# Substitutions in a minibinder against an Elusimicrobiota nucleotidyltransferase

The binder covers a patch of strands, with the loops and helices beside them, on a nucleotidyltransferase family protein from unclassified Elusimicrobiota. This surface mixes hydrophobic, polar and charged side chains. All structures and binding effects here are computed, not measured in a laboratory.

Target sequence: MDLKKTLALLVGEFDRNGVPYAVIGGFAMGALGVPRSTLDLDFLVASDALGRVEPIMLSLGYQKVFSSENVSQYVSPSPQMGEVDFLHAFRPISLRMLAEAAAVPVFGQDAQVKVLKAEDIIGLKLQSIANNPDRQAKDGLDIEELMKRRKLDWEALRTYFELFGMSERFMELRSRYAGK

Starting 70-residue binder: MKSLKKLKELKEEVLSKVKNPKTRARLKKFFRKAKSWISEYGQDDGEHSNSFLKSVKKYVEEVGKEAESQ

Predicted starting complex, target first:
């Protein structure tokens, strides 16, 4: 995948058409300062904007190869455009995450891309761990890497950790990473 | 989580029937994605989980049948 070209095309169309989106997954980690190798683009998008997303993706040569209420996946026959996954935001918390997403300069400031706040990325990873404990090693490491590298809103993090019953872990992580 | 268990069972069932190496790789990649989607976004609430799993089953069975048609 030509990540720079593909992302610039998609984000340009989403902005032009008023599609509420944010990049998530491996690219979001990289944009937030945690290096990641990624082969795919992952977006969070508002569910009520999906009627605008599909025509955009089709016009860029993508085919929708999988769809459900929660997720859609698009693939291009061009290997440079690759695969794009959409998680659909329809719950109040995920819509708030989209509303609070920040534009981050990428590719040497040639483009701006909306990315979820680091605290909200951590919230999604805590949900992933709660749903699937096998994710603890990978997502736990990602959480700690964000805590090492960024000044975070520790009250927002407390709320997420308490929501998933992880208050003891929160106190340990705050003791380790906050205020240094 | 019930959805992760059902997904694992479906993966085993489908992969036991498919021998084509390209199709097996495609299905393994898709099941990895589906597992990630359930983990990151799924709720074990019955209705939404069932709808998602029905969509997954339909897709993976179609891909498997395409391999048999060649």
């Amino acid at each position: 995948m030509d990540l720079k070209k593909t992302l610039a095309l998609l984000v340009g169309e989403f902005d032009r058409n008023g599609v509420p989106y944010a990049v998530i997954g491996g690219f979001a980690m990289g944009a937030l300062g945690v290096p990641r190798s990624t082969l795919d683009l992952d977006f969070l998008v508002a569910s009520d904007a999906l009627g605008r997303v599909e025509p955009i993706m089709l016009s860029l040569g993508y085919q929708k190869v999988f769809s459900s209420e929660n997720v859609s996946q698009y693939v291009s026959p061009s290997p440079q455009m690759g695969e794009v996954d959409f998680l659909h935001a329809f719950r109040p918390i995920s819509l708030r995450m989209l509303a609070e997403a920040a534009a981050v300069p990428v590719f040497g400031q040639d483009a701006q891309v909306k990315v979820l706040k680091a605290e909200d990325i951590i919230g999604l990873k805590l949900q992933s761990i709660a749903n699937n404990p096998d994710r603890q090693a990978k997502d736990g490491l990602d959480i700690e890497e964000l805590m090492k590298r960024r000044k975070l809103d520790w009250e927002a993090l407390r709320t997420y950790f308490e929501l998933f019953g992880m208050s003891e872990r929160f106190m340990e992580l705050r003791s380790r990473y906050a205020g240094k | 989580m019930k959805s992760l268990k059902k997904l694992k069972e479906l993966k085993e069932e489908v992969l036991s029937k498919v021998k084509n190496p390209k199709t097996r790789a495609r299905l393994k990649k898709f099941f990895r994605k589906a597992k990630s989607w359930i983990s990151e976004y799924g709720q074990d609430d019955g209705e939404h989980s069932n709808s998602f799993l029905k969509s997954v089953k339909k897709y993976v069975e179609e891909v498997g049948k395409e391999a048999e048609s060649q």

Each candidate is made from, and compared with, the working design, the best so far. Residues are the binder's unless marked as the target's.

## Met1Tyr, Phe30Met, Tyr41His

Q: Can this candidate out-bind the working design?

A: No, it is predicted to fall far short, with no reliable binding arrangement. Originally, Met1 touches target Asn131, Phe30 rests on target Phe66, and Tyr41 lies against target Leu87 and Phe90 while hydrogen-bonding to nearby backbone. Any of these could be disrupted.

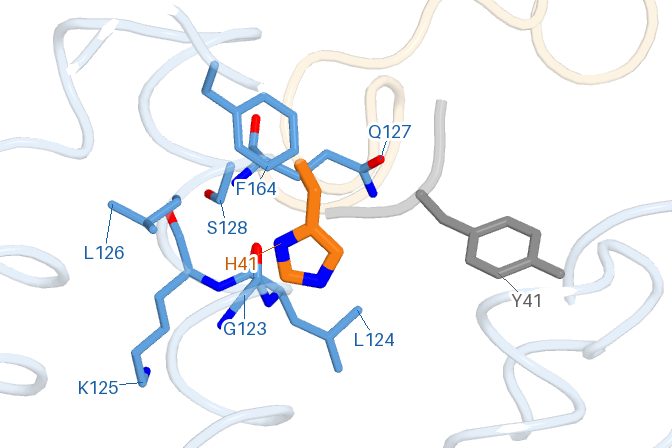
Tyr41His overlaid on the earlier pose near target Leu124 and Gln127, with the old side chain gray, the new orange and target residues blue. Throughout, dashed lines are the polar contacts of just the one model drawn; some don't hold up in repeat predictions, and the text doesn't count them.

## Leu4Ala, Phe30Leu, Lys33Arg

Q: Would these substitutions be expected to raise or lower binding?

A: Lower it sharply, most likely. The candidate finds no convincing placement. Alanine and leucine shrink side chains that meet target Asn132 and Phe66, respectively. Arginine keeps the charge that pairs Lys33 with target Asp40, Asp42 and Asp85, but is bulkier.

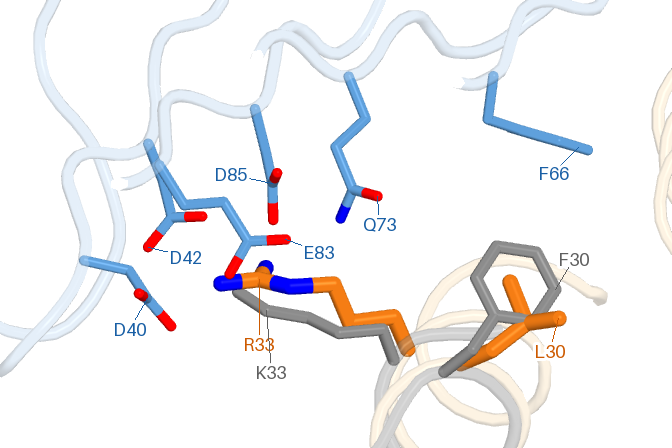
Lys33Arg and Phe30Leu overlaid on the earlier pose near target Asp40, Asp42, Asp85 and Phe66.

## Gln43Gly, Ser55Asp, Lys58Asp

Q: What is the predicted consequence for binding?

A: Essentially unaltered binding. Loop residue 43 stops leaning on target Arg91, which gains a backbone hydrogen bond with Tyr41. In helix 3, Asp55 meets target Phe66 and Ser68 as serine does, and position 58 remains out of steady contact.

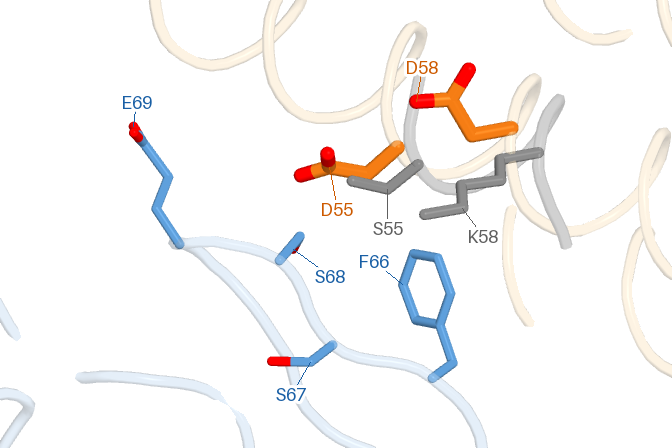
Ser55Asp and Lys58Asp with target Phe66, Ser68 and Glu69.

## Phe30Leu, Lys57Ser

Q: What happens to binding when the binder carries this pair?

A: It probably deteriorates greatly. Leu30, in helix 2, only grazes target Phe66, and Ser36 loses its hydrogen bond to target Arg135. Position 57 has no lasting contact either way, so the missing aromatic ring is the likelier cause.

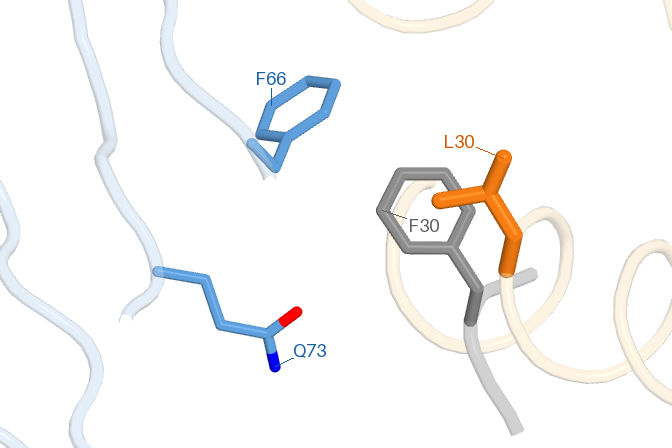
Phe30Leu with target Phe66 and Gln73.

## Lys8Gly, Lys33Met

Q: How does binding shift, if at all?

A: It is not predicted to shift appreciably. Met33 gives up the salt bridges to the target's aspartates and settles against target Gln73, while position 8 stays off the interface. Those bridges appear dispensable, perhaps because pairing charges barely repays stripping away their water.

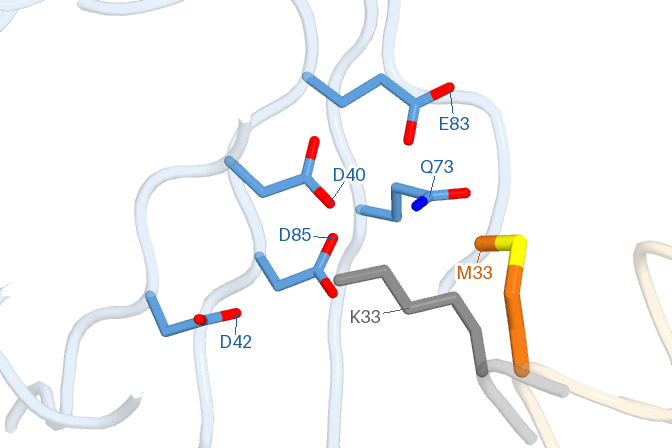
Lys33Met with target Asp40, Asp42, Gln73 and Asp85.

## Lys33Glu, Glu40Asp, Phe52Met

Q: Can this candidate bind more tightly than the working design?

A: No, predicted binding is far weaker, and no dependable pose emerges. Glu33 would face the target's aspartates, inviting repulsion. Asp40 shortens a side chain that reaches target Arg135, and Met52 removes a ring from target Phe66.

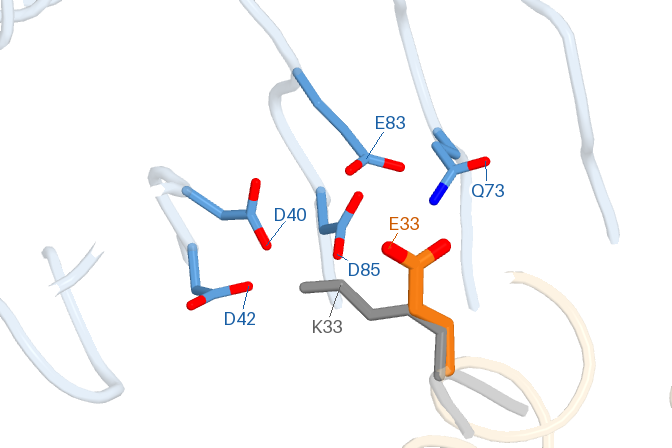
Lys33Glu overlaid on the earlier pose near target Asp40, Asp42 and Asp85.

## Tyr41Phe, Val56Trp

Q: Should these substitutions raise or lower binding?

A: Lower it, most likely. The binder repositions, and Phe41 leaves the area around target Leu87 for a pocket including target Ile93, Met97 and Phe164. Trp56 still meets target Phe66, but Lys29 loses its salt bridge to target Glu83. The missing hydroxyl or tryptophan's bulk could drive the move.

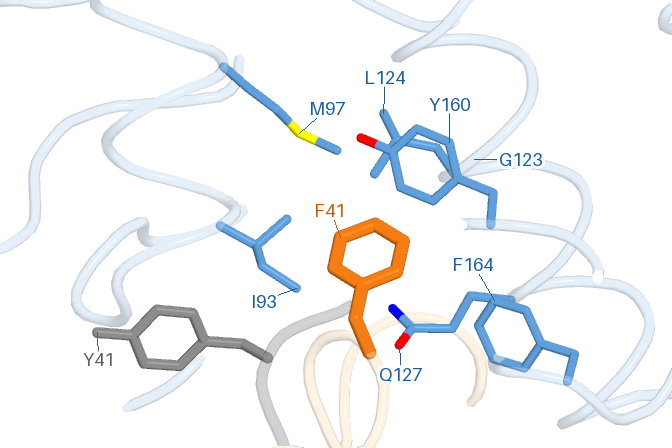
Tyr41Phe near target Ile93, Met97 and Phe164, with the old binder overlaid on the new pose.

## Phe30Lys, Lys33Glu

Q: What effect on binding is predicted?

A: Greatly reduced binding, without a trustworthy pose. Lysine puts a charge where a ring meets target Phe66, and glutamate turns attraction to the target's aspartates into likely repulsion. Either could be responsible.

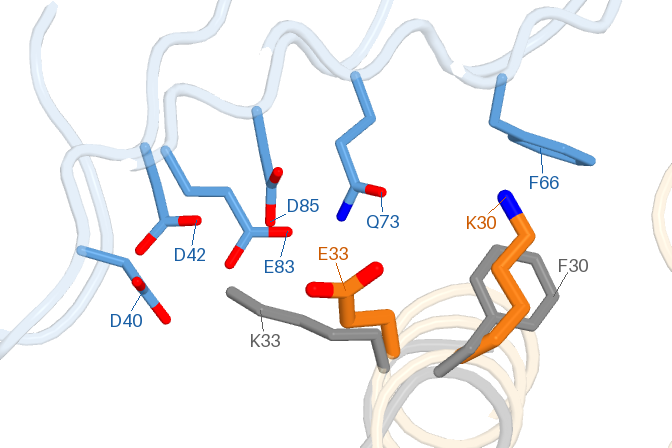
Phe30Lys and Lys33Glu overlaid on the earlier pose near target Phe66, Asp40, Asp42 and Asp85.

## Leu4Tyr, Phe30Tyr, Phe52Tyr

Q: What becomes of binding with these tyrosines?

A: It probably falls steeply, and the binder's placement becomes uncertain. Tyr4 adds bulk where leucine meets target Asn132. Positions 30 and 52 keep their rings, but the added hydroxyls may fit poorly around target Phe66.

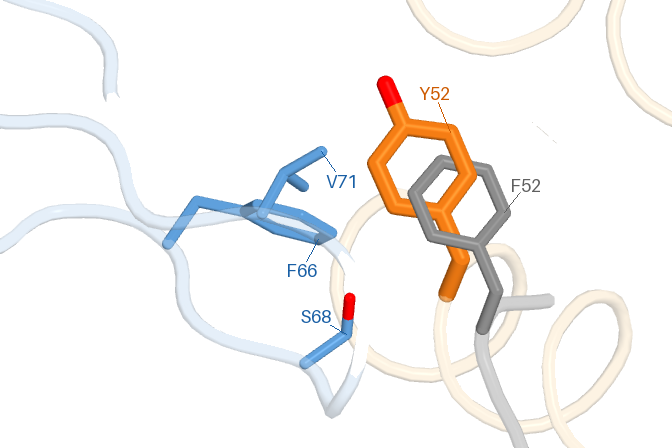
Phe52Tyr with target Phe66, Ser68 and Val71.

## Lys8Arg, Lys35Arg

Q: Does binding shift with this pair?

A: It is expected to stay about level. Both substitutions preserve charge at peripheral positions: residue 8 has no persistent target contact, and Arg35, like the lysine, merely brushes target Asn132.

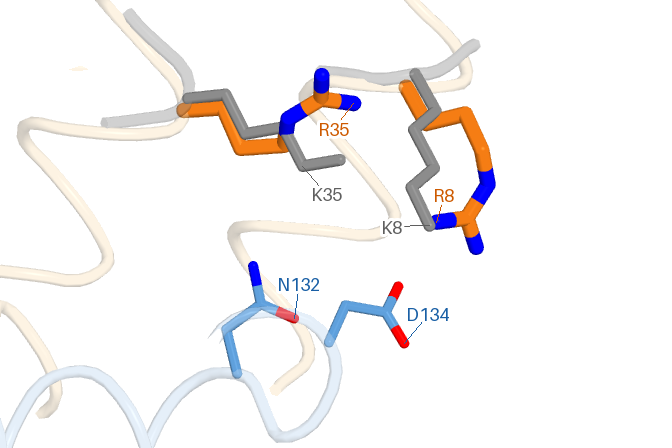
Lys35Arg and Lys8Arg with target Asn132 and Asp134.

## Gly42Leu, Ser49Val, Tyr59Phe

Q: Can this candidate out-bind the working design?

A: Yes, it is predicted to, and it becomes the working design. At the end of helix 2, Leu42 trades glycine's backbone hydrogen bond to target Asn131 for packing against target Asn70. Phe59 stays on target Phe66, and Val49 makes no regular contact. Glu40 also gains contact with target Leu124 and Ser128. A closer fit may explain the gain, though no single substitution can take credit.

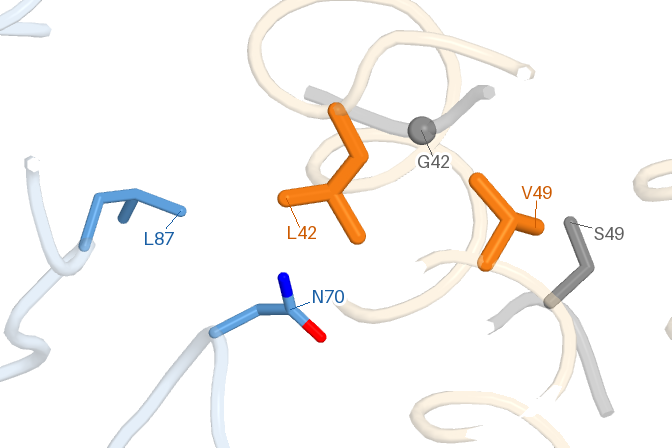
Gly42Leu and Ser49Val with target Asn70 and Leu87.

## Tyr41Ser, Asp45Trp

Q: Would this pair be expected to raise or lower binding?

A: Lower it, most likely. Tyr41 now nestles among target Ile24, Leu87 and Leu124, which serine is too small to bridge. In the loop, Trp45 makes new contacts with target Asn70, Val71 and Phe90, apparently without compensating.

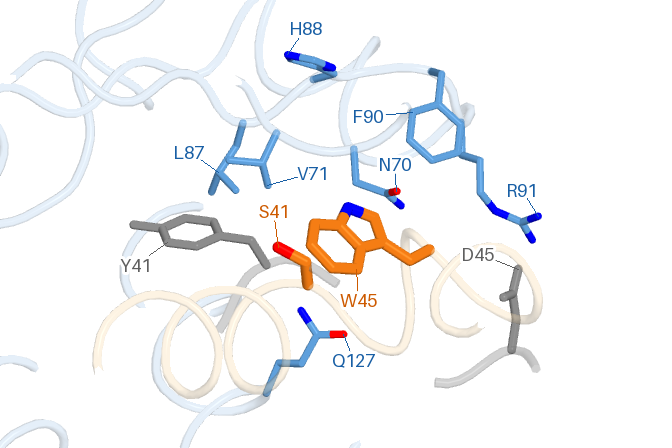
Tyr41Ser and Asp45Trp with target Asn70, Val71, Leu87 and Phe90.

## Gln43Leu, His48Trp, Phe52Leu

Q: What is the computed consequence for binding?

A: Reduced binding. Leu43 gives up a hydrogen bond to target Arg91 and turns to target Gln127. Trp48 keeps contact with target Phe90 and adds target Asn70. Leu52 retains target Phe66 but loses target Asn70 and Val71, so thinner packing there may contribute.

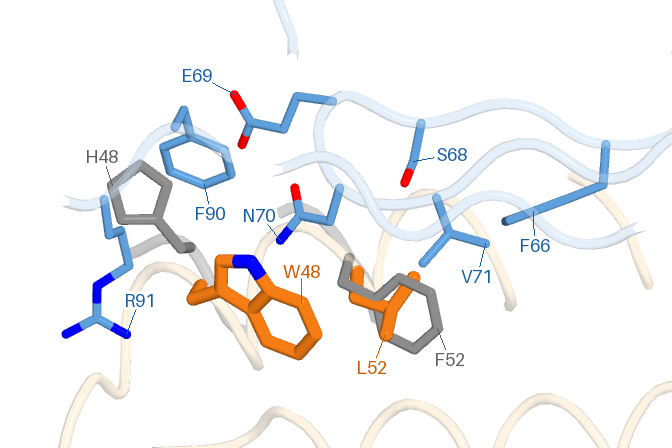
Phe52Leu and His48Trp with target Phe66, Asn70, Val71 and Phe90.

## Ser36Asp, Gln43Gly

Q: What happens to binding with these substitutions?

A: It probably improves, and both are carried forward. Ser36 has no stable partner in the working design, whereas Asp36 forms a salt bridge with target Arg135. Gly43 releases target Arg91, while Tyr41 gains backbone hydrogen bonds with target His88 and Arg91. Gln43Gly also appears in an earlier tied candidate, which hints that Asp36 matters, although the other residues differ.

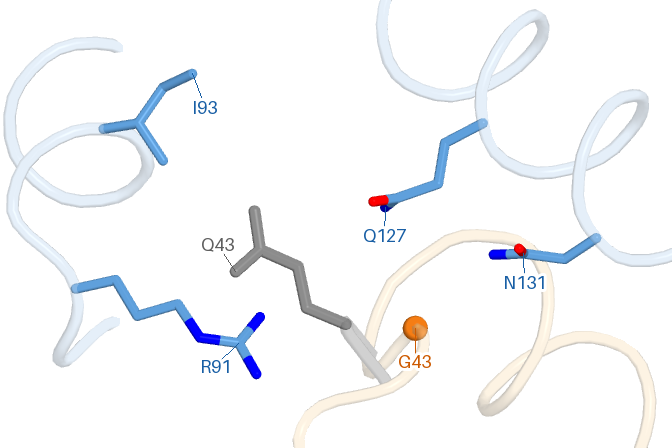
Gln43Gly with target Arg91, Gln127 and Asn131.

## Lys29Asp, Phe30Met, Lys35Ala

Q: Which way, if any, does binding shift?

A: Far downward, by prediction. The binder moves, losing the salt bridges from Lys29 to target Glu83 and from Lys35 to target Asp134. Neither Met30 nor Trp37 holds on to target Phe66. Charge pairing and aromatic packing go together, so their shares cannot be separated.

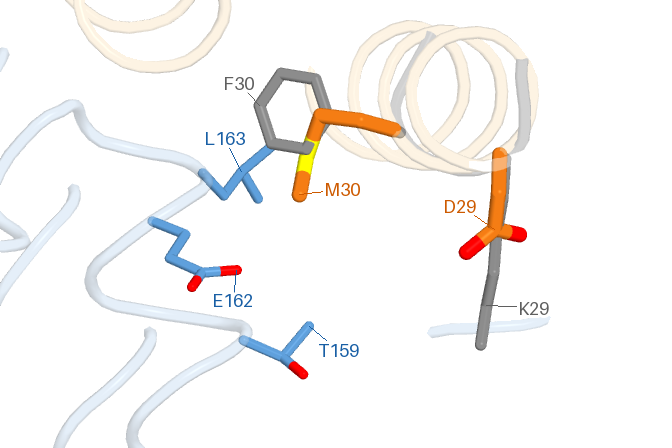
Phe30Met and Lys29Asp near target Thr159, Glu162 and Leu163, with the old binder overlaid on the new pose.

## What this target wants from a binder

The best design carries Ser36Asp, Gly42Leu, Gln43Gly, Ser49Val and Tyr59Phe. It has a confidently modelled interface and is predicted to bind far better than the start.

Final sequence: MKSLKKLKELKEEVLSKVKNPKTRARLKKFFRKAKDWISEYLGDDGEHVNSFLKSVKKFVEEVGKEAESQ

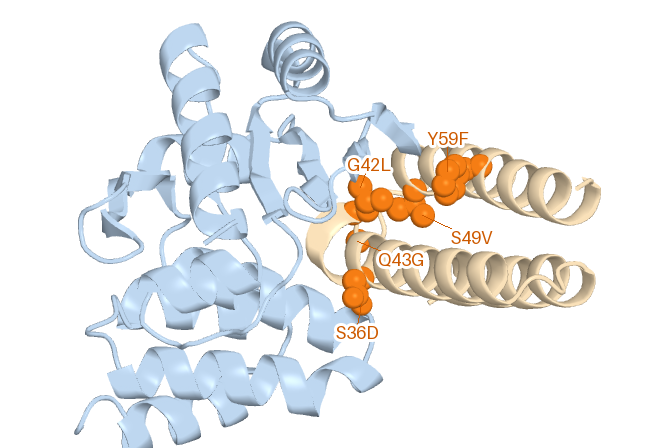
The final complex, with the target pale blue, the binder pale orange and side chains that differ from the start as orange spheres.

The predictions favor a hydrophobic cluster around target Phe66, formed by Phe30, Trp37, Phe52, Val56 and Phe59. Every candidate replacing Phe30 fares far worse, and those replacing Phe52 or Tyr41 also lose ground, though always alongside other substitutions. Tyrosine seems to suit position 41 by combining packing near target Leu87 with hydrogen bonding. Nearby, Leu42 and Gly43 belong to the favored combination.

Around this core, the predictions favor complementary charges: Asp36 facing target Arg135, Lys29 facing target Glu83, and Lys35 facing target Asp134. Position 33 appears to accept lysine or neutral methionine. They argue against acidic residues at 29 and 33, and against giving up the aromatic side chains at 30, 41 and 52.